The target is the exodeoxyribonuclease 7 small subunit from Dethiosulfovibrio: MRFSEKMTLLEEIVHKLETEKLPLEDSLELFERGISLVSEAKGFLSEAEQRISMVTDKGQEPVILEGVTEDGGR

The starting antibody Fv, numbered sequentially along each chain, is: VH: QVQLQESGPGLVAPSQSLSITCTVSGFSLTSYNVNWVRQPPGKGLEWLGMIWKGGNTYYNSALKSRLSISKDNSKSQVFLKMNSLHTDDTARYYCAREQDDNLLYWGQGTTVTVSS VL: DIVLTQSPASLSASVGETVTITCRASGNIYNFLAWYQQKQGKSPQLLVYYSRMLEDGVPSRFSGSGSGTQYSLKINSLQPDDFGSYYCQHLSRRSATFGGGTKLEIK

Predicted structure:
Amino acid sequence: MRFSEKMTLLEEIVHKLETEKLPLEDSLELFERGISLVSEAKGFLSEAEQRISMVTDKGQEPVILEGVTEDGGR
Amino acid sequence: QVQLQESGPGLVAPSQSLSITCTVSGFSLTSYNVNWVRQPPGKGLEWLGMIWKGGNTYYNSALKSRLSISKDNSKSQVFLKMNSLHTDDTARYYCAREQDDNLLYWGQGTTVTVSS
Amino acid sequence: DIVLTQSPASLSASVGETVTITCRASGNIYNFLAWYQQKQGKSPQLLVYYSRMLEDGVPSRFSGSGSGTQYSLKINSLQPDDFGSYYCQHLSRRSATFGGGTKLEIK
């Protein structure tokens, strides 16, 4: 799955959770799928940041990509 | 390379138990869920159950009383056991690894014939 | 438990035609529907996931659509290589189910 497709799927899941009246079991399932997609997207962005750091690492400061959404918060 | 390969008994008598081993390579069983699916000759696909990367198991409700799925992470093996076999359990049995909530990688399947 | 009702059960069509296969779910599956192709004697192959996203390497003449309980797979400009059986599938976190299948034969 491409990163853009992961983001589209995540956006649609969030939209359903925010706007639809869902049975509890369906909401939990969508939430679990969303958590998995966030984890995968964070891994993808971390890999991209490593590649950019390698290109710029010739004695200069690494360039860190501004990610879409980060979930490392509390 | 992600690969899955099923190994089973071929021929089993009715009322006996079926044991099939799925040997995987190219990934860790601690990182991915694995599903079991069967297909009777000339018929459609039937989901049997799954084992999560964390070890939880879930089964087709119609078959749940006869099924058991387990794994050995260190041997890269997933096991399917089915008790009380009927001739209707004759099928090709597949294991498949999940990718993005879908069954992307499949073994080639192993045929099991239940016959006296 | 979700039940998928797939139609038609079999379909004959000529090369170059456009065909549509449908899959109806017994309850809302929130676009978590996949389509698989199975050639005779082979393992199933994923074509479409999340109702409409094409797996890598799948020709663009395949397309999926739908929402809620109603989903379709469309094959434009049918090719000889498209023969086989097609299955819709819903995979939840704790269960899965397949449609009954559609056998696609050349006329």

Every structure and every change in binding described here is computed, not measured.

Light-chain F32, in CDR-L1, rests against the target's L9, I13, L30 and R33. Does the swap F32E improve predicted binding? No, it declines sharply. The design finds no reliable pose, probably because a charged carboxylate is a poor substitute for an aromatic ring beside three hydrophobic side chains.

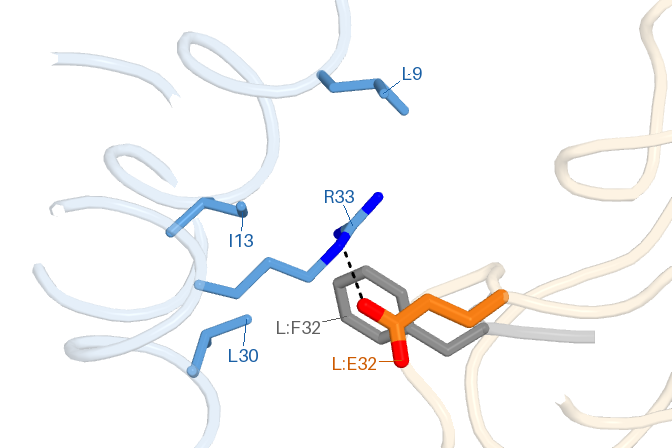
Light-chain F32E near target L9, I13, L30 and R33, with the old side chain gray, the new one orange and target residues blue. Throughout, dashed lines are the polar contacts of just the one model drawn; only those that persist from model to model count as bonds in the text.

In the same loop, light-chain Y30 lies against target K16, L22 and D26, hydrogen-bonding to D26. Does Y30R strengthen the modelled hold? No, it stays roughly where it was. Arginine keeps all three neighbors and forms salt bridges with target E20 and D26, but exposed charge pairs may barely repay the water they displace.

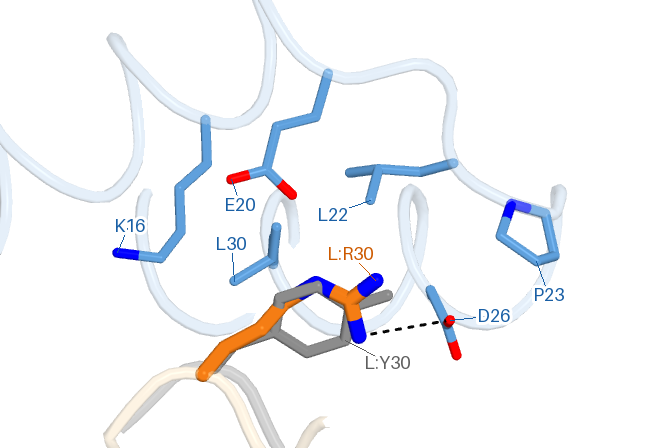
Light-chain Y30R with target K16, E20, L22 and D26.

Light-chain Y50, in CDR-L2, touches target L9 and E12 and hydrogen-bonds to E12 and K16, while light-chain L91, in CDR-L3, binds target R33 through its backbone. Is Y50K with L91Q an improvement or a regression? A large predicted regression, with no dependable pose. Losing the tyrosine and placing lysine near K16 could explain it, though L91Q may share the blame.

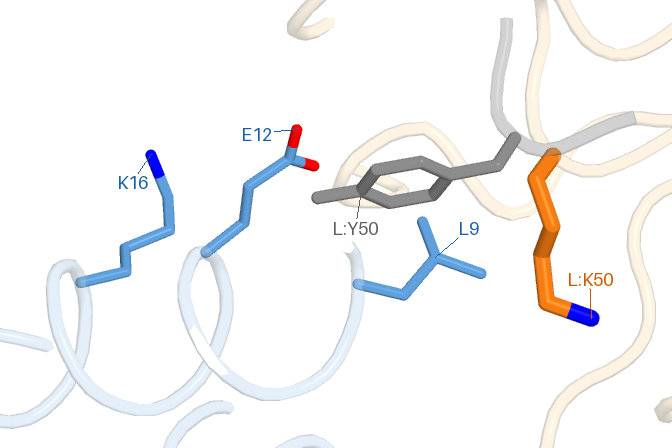
Light-chain Y50K with target L9, E12 and K16.

Light-chain S92, in CDR-L3, only grazes target E29 and R33. Would you keep S92W or drop it? Either way; predicted binding hardly shifts, and the incumbent stays. Tryptophan leans on both residues, and light-chain R94 gains a salt bridge to target E29, yet the added contact brings no evident benefit.

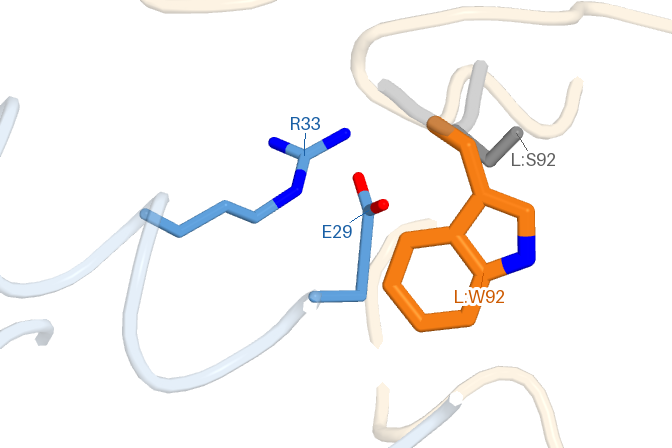
Light-chain S92W with target E29 and R33.

Return to light-chain F32 and its target neighbors L9, I13, L30 and R33. What is your call on F32Y: keep, cut or indifferent? Indifferent; computed binding is flat. Tyrosine retains only R33, light-chain M53 picks up target L9, and light-chain Y30 loses target K16. An aromatic ring seems to suffice here, even when its contacts shift.

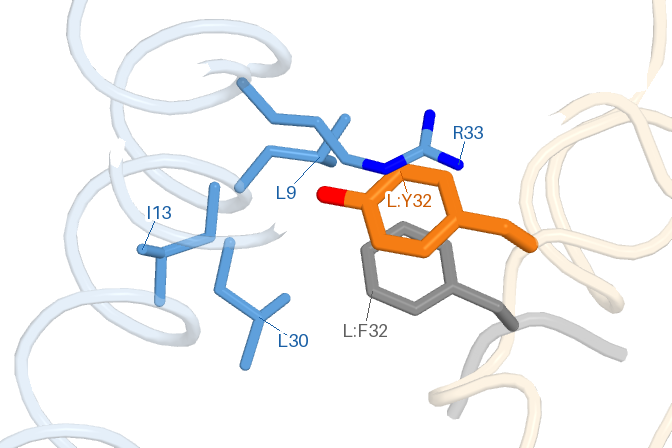
Light-chain F32Y with target L9, I13, L30 and R33.

Heavy-chain D101, in CDR-H3, forms a salt bridge with target R33. Would D101Y compromise the hold? Yes, the prediction is weaker. Tyrosine touches R33 but cannot balance its charge, the likely cost. Heavy-chain D100 also loses its hydrogen bond to the target's M1 backbone, and light-chain R94 its salt bridge to target E32.

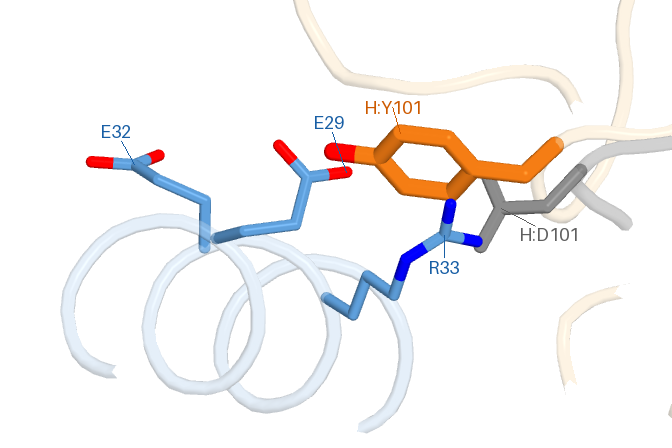
Heavy-chain D101Y with target E29, E32 and R33.

Light-chain M53, in CDR-L2, sits on target E5 and T8, and light-chain F32 on target L9, I13, L30 and R33. Does F32L with M53R bind better than the incumbent? No, predicted binding falls steeply, and no trustworthy pose emerges. Removing the ring at 32 is a plausible cause, but the arginine's effect cannot be separated from it.

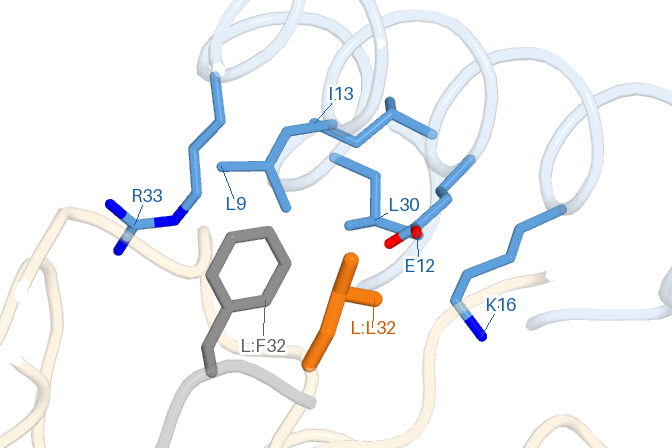
Light-chain F32L with target L9, I13, L30 and R33.

Light-chain Y30 hydrogen-bonds to target D26, and light-chain Y50 to target E12 and K16. Does Y30F with Y50P strengthen the hold? No, modelled binding gets weaker, and the pose is uncertain. Both hydroxyls disappear, and proline removes a ring and may distort CDR-L2, so either swap could contribute.

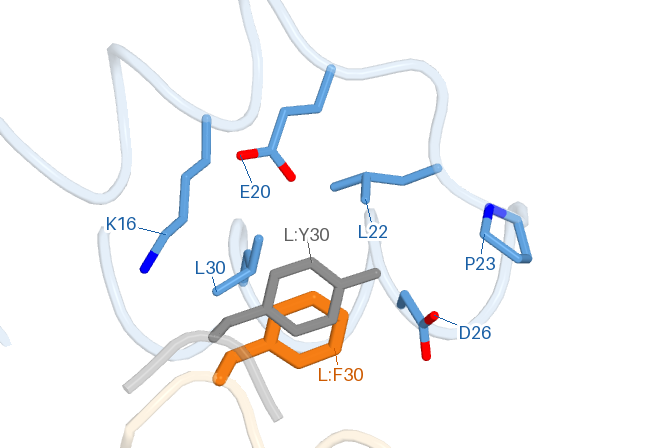
Light-chain Y30F with target K16, L22 and D26.

Consider light-chain M53 again, on target E5 and T8. Is M53F an improvement or a regression? A predicted improvement, and this design becomes the incumbent. Phenylalanine touches the same two residues, and light-chain D56 gains a salt bridge to target R2. A flat, rigid ring may fit this helix surface better than flexible methionine.

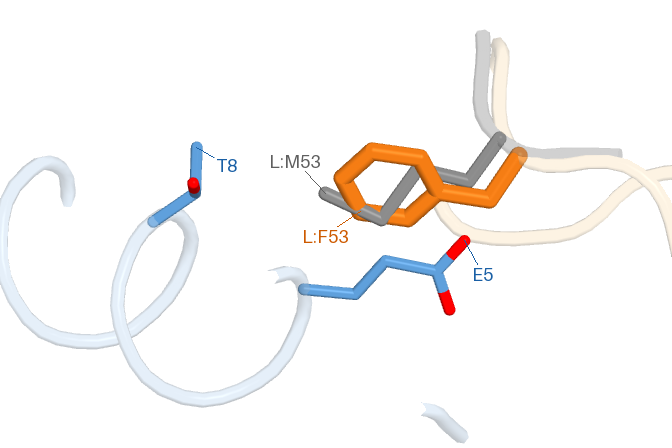
Light-chain M53F with target E5 and T8.

Light-chain R52, in CDR-L2, pairs with target E12. Light-chain R93, in CDR-L3, lies along target E29 and R33, its backbone hydrogen-bonded to E29. Would you keep R52Y with R93H? Drop it; predicted binding suffers. Tyrosine reduces the E12 salt bridge to a hydrogen bond, while histidine keeps E29, leaves R33 and hydrogen-bonds to target E32. Giving up two positive charges beside glutamates probably hurts, in unknown proportions.

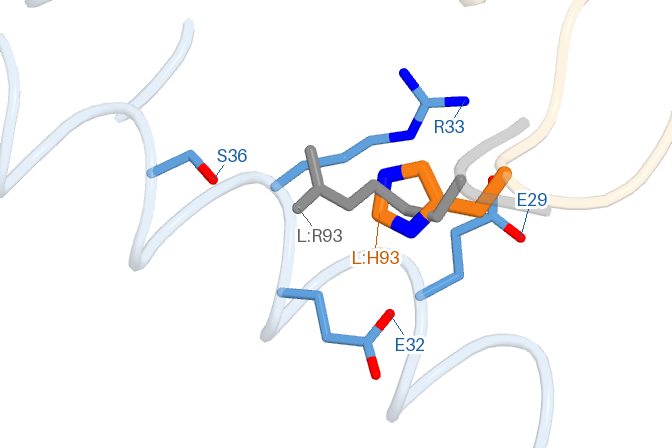
Light-chain R93H with target E29, E32, R33 and S36.

Take light-chain R93 alone, beside target E29 and R33. Is R93K one to keep, cut or shrug at? A shrug; computed binding is level, so arginine stays. Lysine preserves those contacts, touches target E32 and hydrogen-bonds to target S36. One long, positive side chain apparently stands in for another.

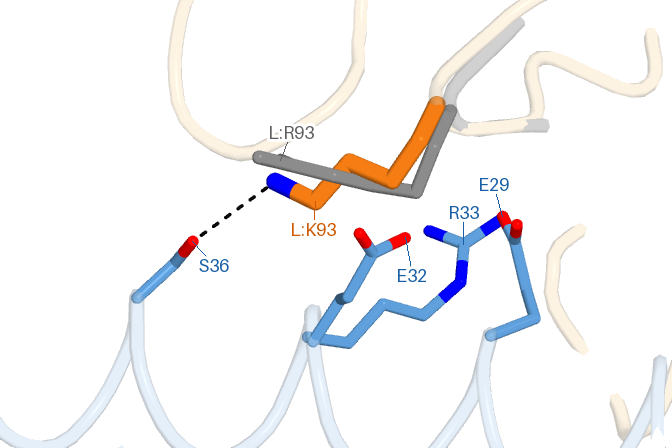
Light-chain R93K with target E29, E32, R33 and S36.

Light-chain Y30 still meets target K16, L22 and D26. With light-chain F53 now in place, would Y30R compromise the hold? Unlikely; it is predicted to stay about the same. The salt bridges to target E20 and D26 reappear, again seeming only to match what tyrosine provides, and the incumbent stands.

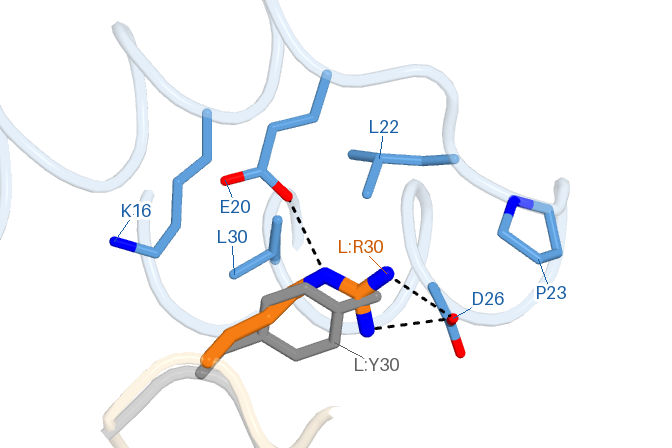
Light-chain Y30R with target K16, E20, L22 and D26.

Light-chain Y30 covers target K16, L22 and D26, and light-chain F32 covers target L9, I13, L30 and R33. Does Y30F with F32L improve on the incumbent? No, predicted binding declines greatly. F30 reaches L30 but loses the D26 hydrogen bond, and L32 keeps only R33. Light-chain Y50 lets go of target E12, and light-chain D56 of target R2. Since F32Y shed the same contacts harmlessly, the missing ring is a suspect, although neither swap is tested alone.

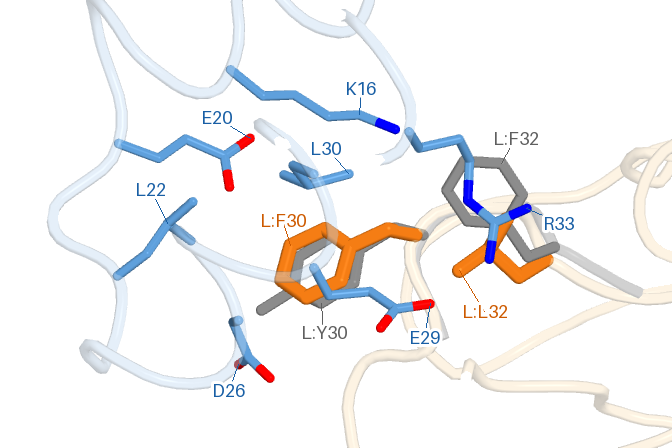
Light-chain Y30F and F32L with target K16, L22, D26, L30 and R33.

Light-chain L91 binds target R33 through its backbone, and light-chain S92 just brushes target E29 and R33. Does L91Y with S92R strengthen the hold? Yes, modelled binding strengthens, and both swaps join M53F in the incumbent. Y91 keeps the backbone bond and adds packing against R33, while R92 touches E29 and forms a salt bridge with target D26. Both look well matched to their partners, but neither earns the credit alone. The gain comes despite losing the bridge from light-chain D56 to target R2.

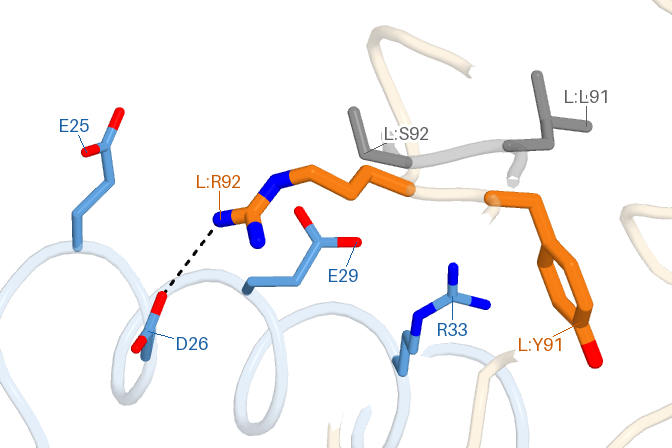
Light-chain L91Y and S92R with target D26, E29 and R33.

In this incumbent, light-chain R93 runs along target E29, E32 and R33, with a salt bridge to E32 and a backbone bond to E29. Is R93S an improvement or a regression? A predicted regression, even though light-chain D56 regains target R2. Serine keeps the backbone bond and adds another hydrogen bond to E29, but probably lacks the reach and charge to replace arginine.

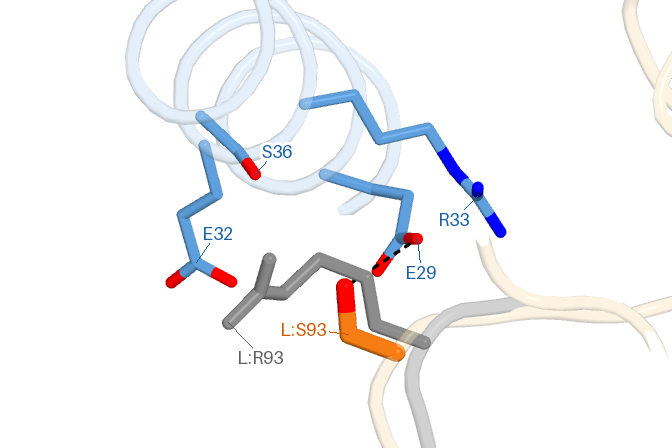
Light-chain R93S with target E29, E32 and R33.

Light-chain F53 rests on target E5 and T8, and light-chain R93 on target E29, E32 and R33. Would you keep F53W with R93G? Drop it; computed binding suffers. Tryptophan extends to target L9 and light-chain R92 gains a salt bridge to E29, but glycine makes no lasting contact. Given the serine result, shortening 93 is the likelier cause, leaving tryptophan's worth unknown.

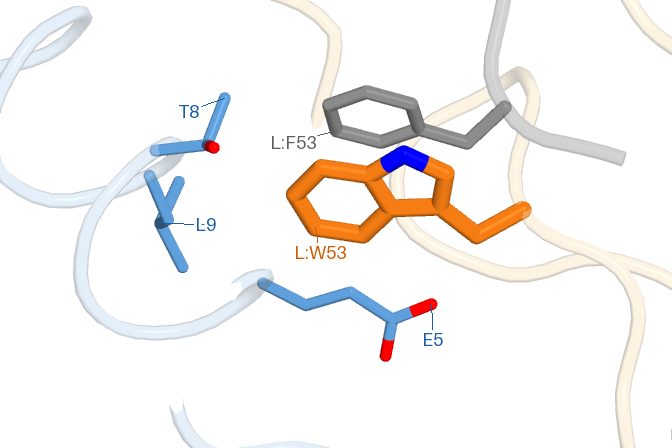
Light-chain F53W with target E5, T8 and L9.

The best design overall carries light-chain M53F, L91Y and S92R. It is predicted to bind far better than the start, with moderate confidence in the interface: VH: QVQLQESGPGLVAPSQSLSITCTVSGFSLTSYNVNWVRQPPGKGLEWLGMIWKGGNTYYNSALKSRLSISKDNSKSQVFLKMNSLHTDDTARYYCAREQDDNLLYWGQGTTVTVSS VL: DIVLTQSPASLSASVGETVTITCRASGNIYNFLAWYQQKQGKSPQLLVYYSRFLEDGVPSRFSGSGSGTQYSLKINSLQPDDFGSYYCQHYRRRSATFGGGTKLEIK

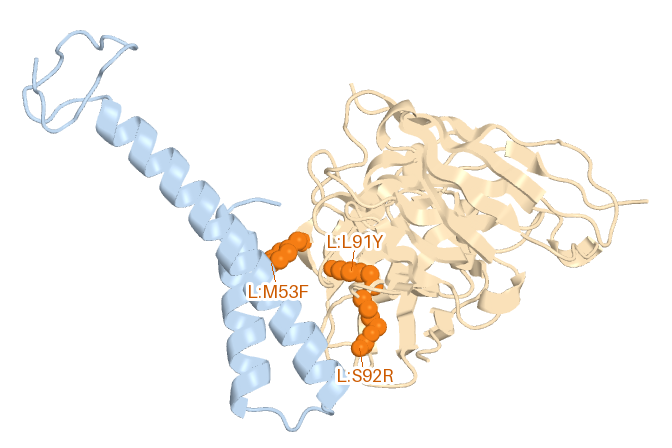
The final complex, with the target pale blue, the binder pale orange and side chains that differ from the start as orange spheres.

So what does this target want? The predictions favor an interface carried mostly by the light chain, with aromatic rings against the target's helices: phenylalanine or tyrosine at 32 near L9, I13, L30 and R33, and phenylalanine at 53 over E5 and T8. Light-chain 30 accepts tyrosine or arginine, and light-chain Y50 and R52, both facing target E12, are best retained, though they were changed only in pairs.

Around the target's acidic D26, E29 and E32, the predictions favor long, positive light-chain side chains: arginine or lysine at 93, and arginine at 92 together with tyrosine at 91. Target R33 is best met by the negative charge of heavy-chain D101. Avoid removing that charge, losing the ring at light-chain 32 or shortening light-chain 93, and do not expect extra contacts alone to improve predicted binding.